# Side-chain recognition between a minibinder and hydrogenase maturation protease

The target was hydrogenase maturation protease: MNVLIGVGNPYRRDDGVGPLVADQVARRGGNAVQSDGEPAGMLLAWENADLAIVVDAVVCEPSTPGRVHRTSVDELPLAGGAPSSHGLGIPEAVALGRALGRMPARLVVLAVEAADISLGTGLSPAVAAALPALVSQAMAELSGGRAFGPC

The starting design was a 78-residue minibinder: PDPILQLFDIFAEEDFTPEDKRRIRDAEREYRRFLRRLRGLDGPEDRAAKRAMPDRMRLFILRQAERNRARQARERRQ

All structures and outcomes described here were computed from predicted models of the interface, and none was measured.

## The contacts around target L100 and R102

In round 1, variant E14I showed a predicted loss in affinity against the starting design, which served as the baseline. Binder E14, in the loop after helix 1, had rested against target L100 and formed a salt bridge with target R102. Isoleucine offered a nonpolar surface but no charge to pair with arginine. The variant could not be placed reliably on the target, so its contacts were unknown.

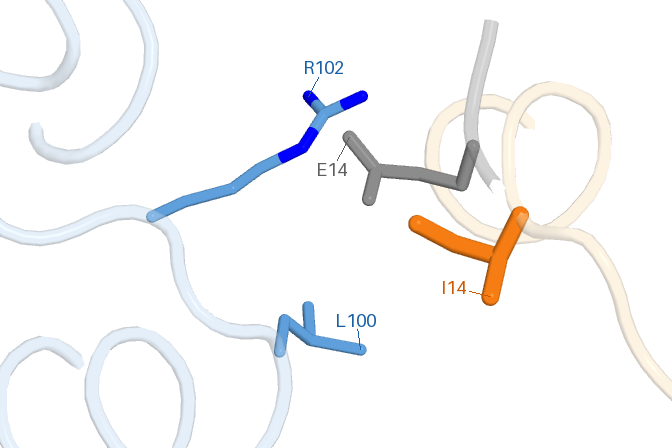
E14I beside target L100 and R102, with the old side chain in gray, the new one in orange and target residues in blue. Here and below, any dashes link polar atoms that lie close in one sampled model; the text counts only contacts that most of the models share.

When E14Q was introduced in round 2, the modelled complex was weaker. Glutamine kept the approximate shape of glutamate without its charge, which suggested that attraction to target R102 mattered in this baseline, although the new binding geometry was too uncertain to confirm it.

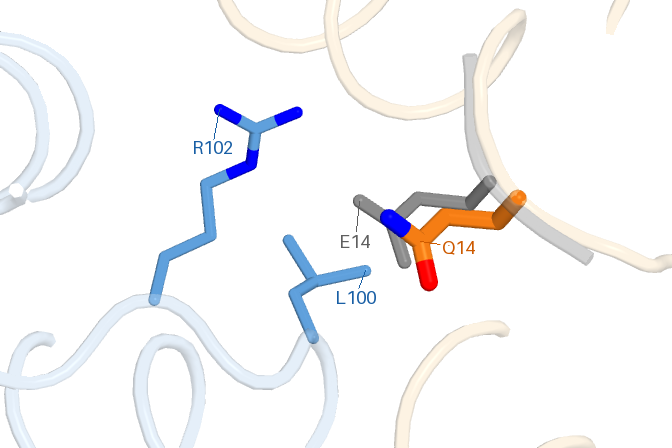
E14Q with target L100 and R102.

Round 3 tested I10E, which was predicted to come out behind the baseline. Binder I10, on helix 1, had leaned on target R102. A glutamate might in principle pair with that arginine, but no dependable arrangement emerged. The nonpolar contact of isoleucine may have been the better fit.

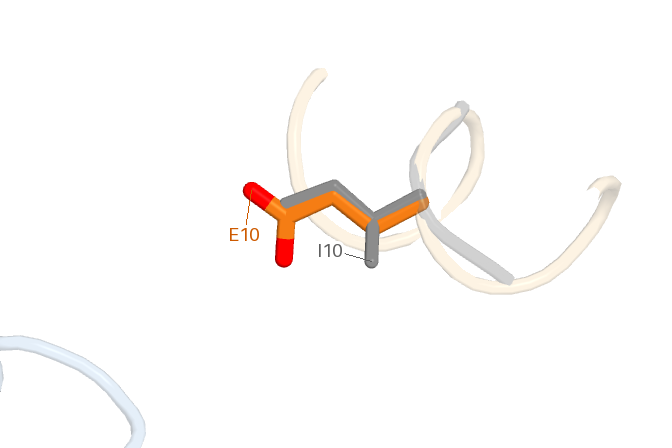
I10E, with the old binder laid onto the new pose and no target residue near enough to draw.

In round 4, the E13W variant performed worse than the baseline in the prediction. Binder E13, also on helix 1, had formed its own salt bridge with target R102. A bulky, neutral tryptophan could not supply that pairing, a plausible cause of the loss, though the variant's placement was unresolved.

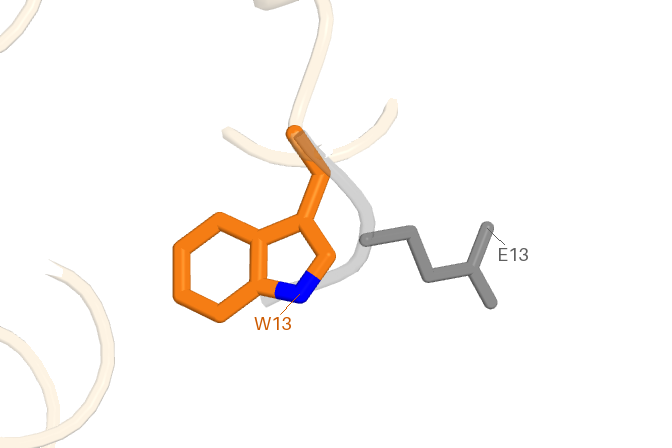
E13W, with the old binder overlaid on the new pose and no target residue within drawing range.

## Helices 1 and 3 and the adjoining loop

The computed affinity of L7M, in round 5, came out behind the baseline. Binder L7 had extended from helix 1 to target A40. Methionine is also hydrophobic, but its longer, more flexible chain may have fitted less well. The model was too uncertain to show where it settled.

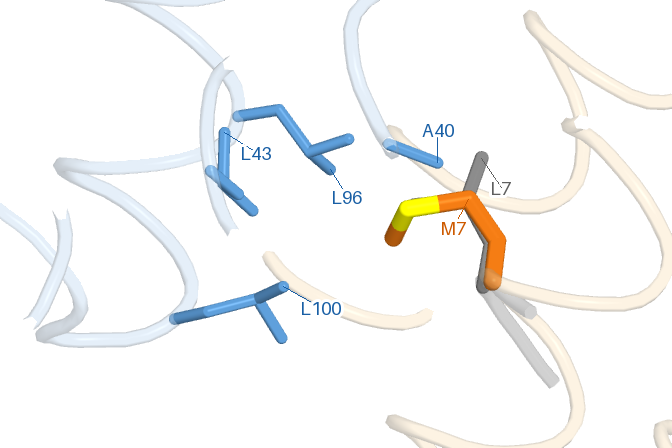
L7M among target A40, L43, L96 and L100.

For A65W, in round 6, the predicted verdict was destabilizing for binding. Binder A65, on helix 3, had lain against target L100. A spot reached by a methyl group probably had little room for an indole ring, but no trustworthy structure was available to show a clash.

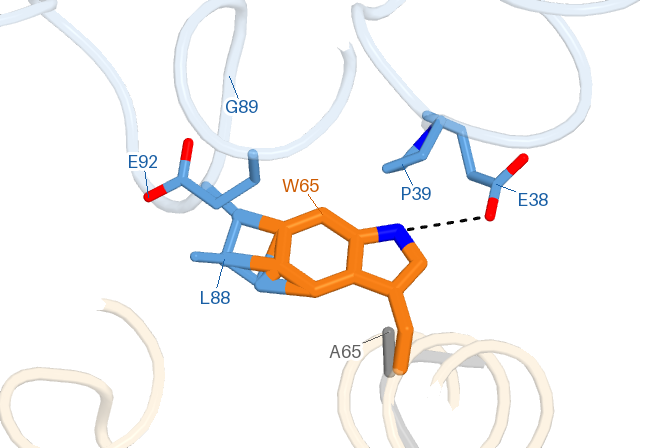
A65W near target E38, P39, L88, G89 and E92, with the old binder laid onto the new pose.

Variant E14L, in round 7, gave a predicted loss in affinity. Leucine might have suited target L100, but it could not keep the salt bridge to target R102, and its binding mode was undetermined. Like the earlier neutral replacements, it pointed to a role for charge at this position in the starting design.

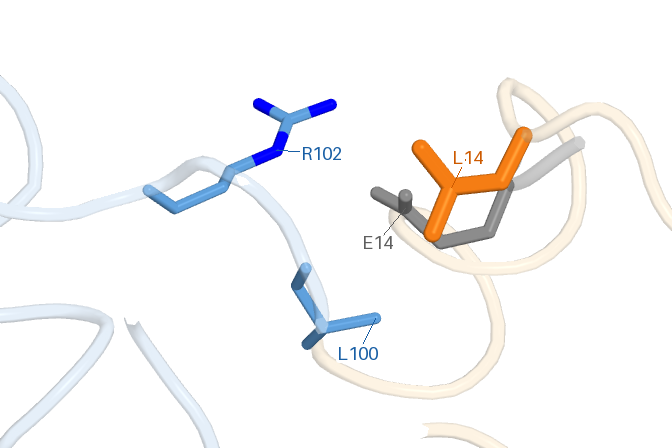
E14L next to target L100 and R102.

With L7V introduced in round 8, the modelled complex was weaker. Valine is shorter than leucine and less favorable in a helix, so it may have fallen short of target A40 or unsettled binder helix 1. The doubtful geometry could not distinguish these possibilities.

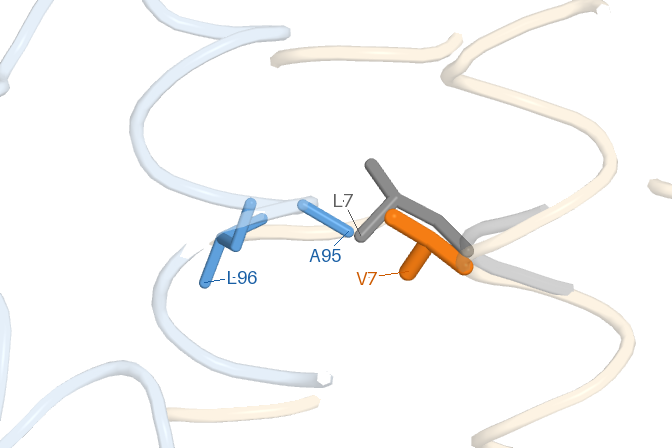
L7V near target A95 and L96, with the old binder superimposed on the new pose.

R58H, tested in round 9, was expected to trail the baseline. Binder R58, on helix 3, had made a salt bridge with target E38. Histidine, shorter and mostly uncharged, probably gave up that pairing with little in return, although its contacts could not be established. None of the edits so far was kept.

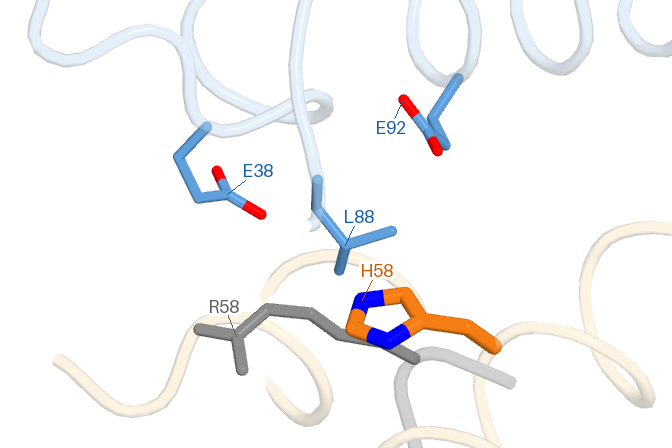
R58H with target E38, L88 and E92.

In round 10, the F11L variant performed far better than the baseline in the prediction. Binder F11, on helix 1, had pressed against target L100, whereas leucine only grazed it. Reduced contact did not by itself explain so large a gain. One possibility was that the smaller side chain let the surrounding surfaces seat more comfortably. F11L entered the baseline.

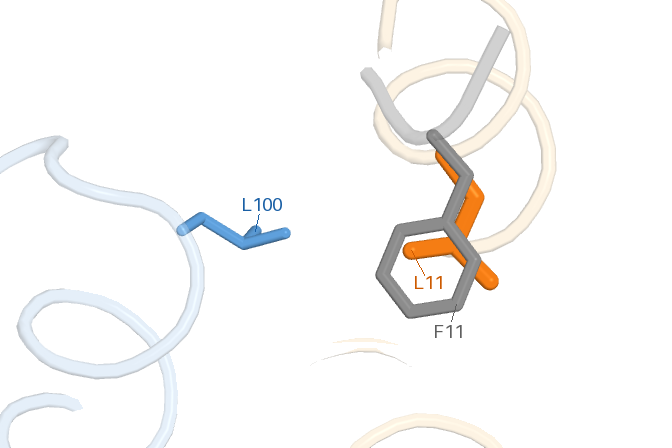
F11L beside target L100.

## The region around target E38 and P39

The predicted affinity of P54R, in round 11, came out ahead of the baseline. Neither proline nor arginine at this helix 3 position held a steady contact with the target, but binder R58, a turn away, now reached target P39. Proline lacks the backbone hydrogen needed for regular helical bonding, so its removal may have steadied the helix. P54R was carried forward with F11L.

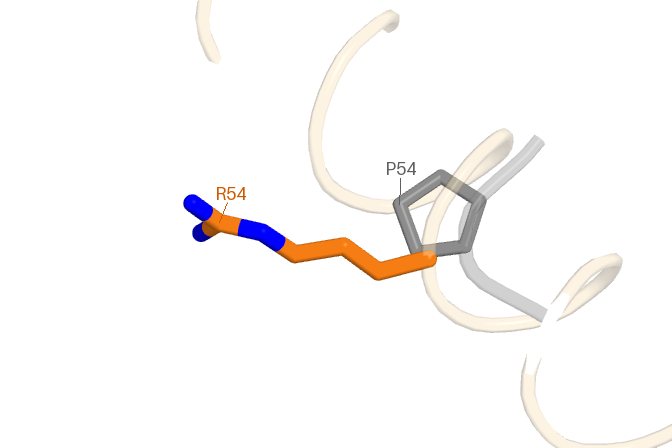
P54R, with no target residue close enough to be shown.

The computed verdict on P3I, in round 12, was strongly destabilizing for binding. Binder P3, at the start of helix 1, had touched target E38. Isoleucine kept that contact and added target P39, but binder I10 lost its hold on target R102. Proline is well tolerated at the beginning of a helix, and replacing it may have shifted how this one lay. The edit was dropped.

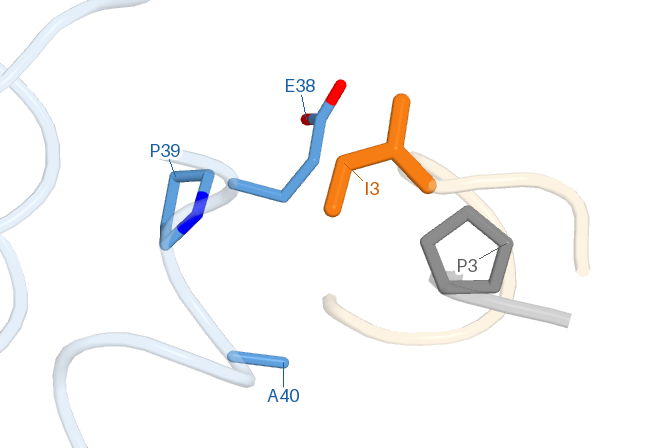
P3I alongside target E38, P39 and A40.

## The target helix from E92 to L100

Variant L11F, in round 13, showed a large predicted loss in affinity. Restoring phenylalanine turned a glancing contact with target L100 back into a fuller one. This mirrored round 10 and indicated that the preference for leucine held with or without P54R. Binder L11 stayed.

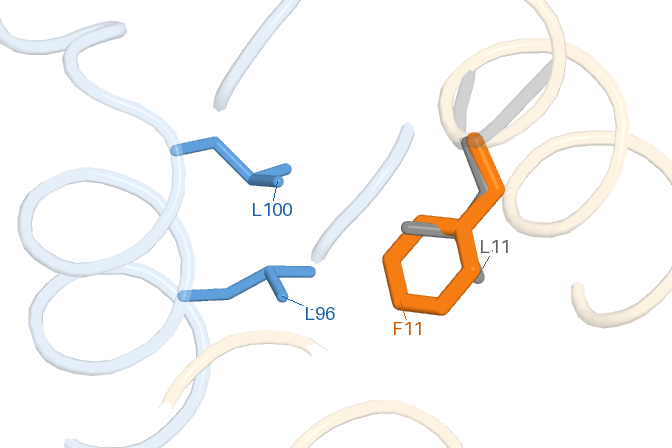
L11F with target L96 and L100.

When L62I was introduced in round 14, the modelled complex was far weaker. Binder L62, on helix 3, had nestled against target A95 and L96, and isoleucine retained these while also reaching target A99. The contacts therefore did not account for the loss. Branching next to the backbone may have strained the helix or its fit, and leucine was retained.

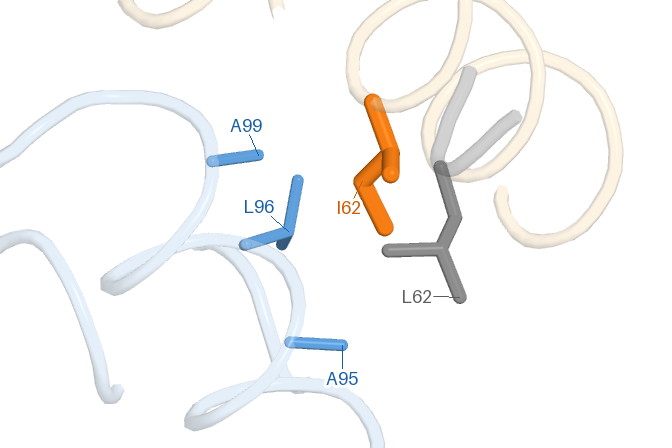
L62I facing target A95, L96 and A99.

Round 15 tested R58F, which was predicted to come out ahead of the baseline. By then, binder R58 formed salt bridges with target E38 and E92 and lay along target P39 and E92. Phenylalanine gave up the charge pairs and settled among target P39, A40, L88, E92 and L96. Elsewhere, binder R51 gained packing and a salt bridge with target E38, and binder L7 met target L44.

The largely nonpolar patch apparently suited a hydrophobic ring, while another arginine satisfied the nearby acid. The more polar histidine had brought no such benefit, though it was tried on an earlier baseline. R58F was kept.

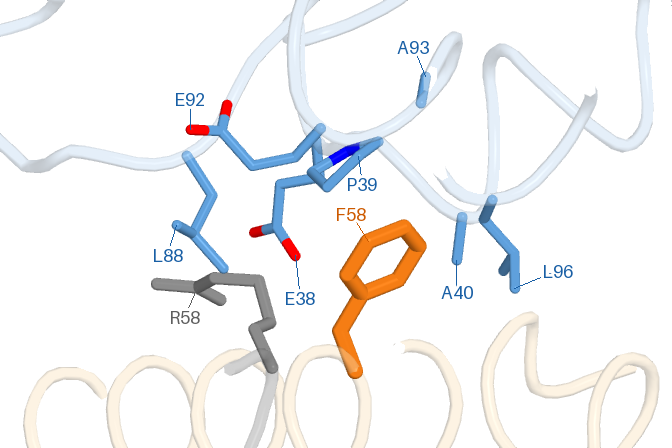
R58F amid target E38, P39, A40, L88, E92, A93 and L96.

In round 16, the E14Q variant performed about on par with the baseline in the prediction. Binder E14 now touched target L100 without bridging to target R102, and glutamine preserved that contact. The same edit had been unfavorable in round 2, so the charge seemed to matter less once the salt bridge was absent and other parts of the interface had changed. The edit was not adopted.

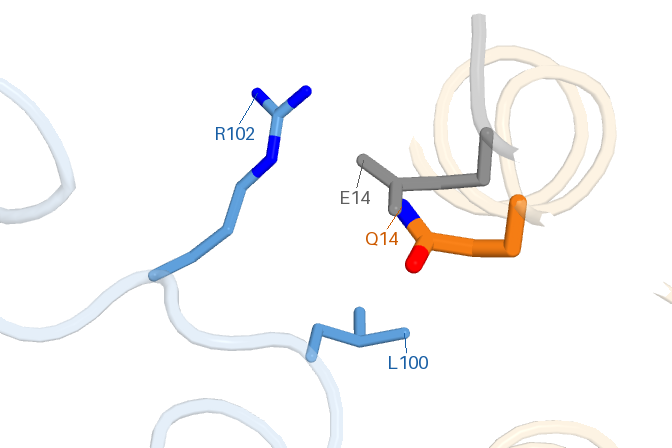
E14Q shown against target L100 and R102.

## The interface as a whole

The best design combined F11L, P54R and R58F. Its interface was modelled with confidence, and its predicted binding was far better than that of the starting design.

Its sequence was: PDPILQLFDILAEEDFTPEDKRRIRDAEREYRRFLRRLRGLDGPEDRAAKRAMRDRMFLFILRQAERNRARQARERRQ

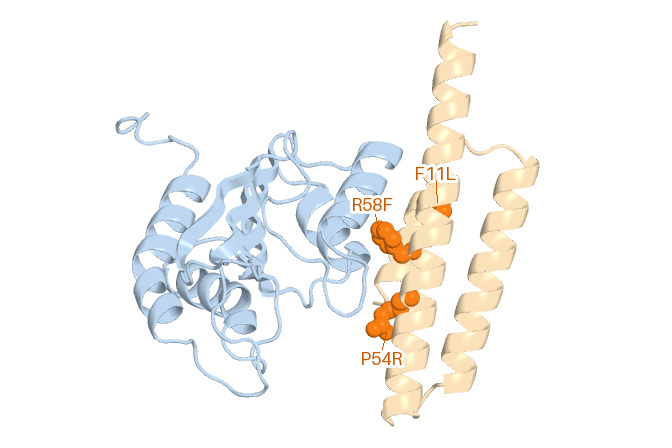
The whole final complex, with the target in pale blue, the binder in pale orange and side chains that differ from the start as orange spheres.

The predictions favored a binder that covered the target's nonpolar surface with closely fitting hydrophobic side chains. Binder F58 supplied an aromatic ring between target P39, L88 and L96, while binder L7, I61 and L62 also converged on target L96. Leucine was preferred to the alternatives tried at binder positions 7, 11 and 62, and a small alanine at position 65 suited target L100.

Around this center, the favored design matched the target's charges. Target R102 met an acid at binder position 13 and a nonpolar side chain at position 10. Target E38 paired with binder R51 and, in the final model, R54. Binder position 14 accepted glutamate or glutamine in that setting, although the starting design had favored the acid.

The predictions argued against large aromatics at binder positions 11 and 65, branching next to the backbone at 7 and 62, an acid at 10, tryptophan at 13 and histidine at 58. Proline was favored at the start of helix 1 but disfavored within helix 3. Added contact alone was a poor guide, since P3I, L11F and L62I each touched more of the target locally and were each predicted to bind far less well.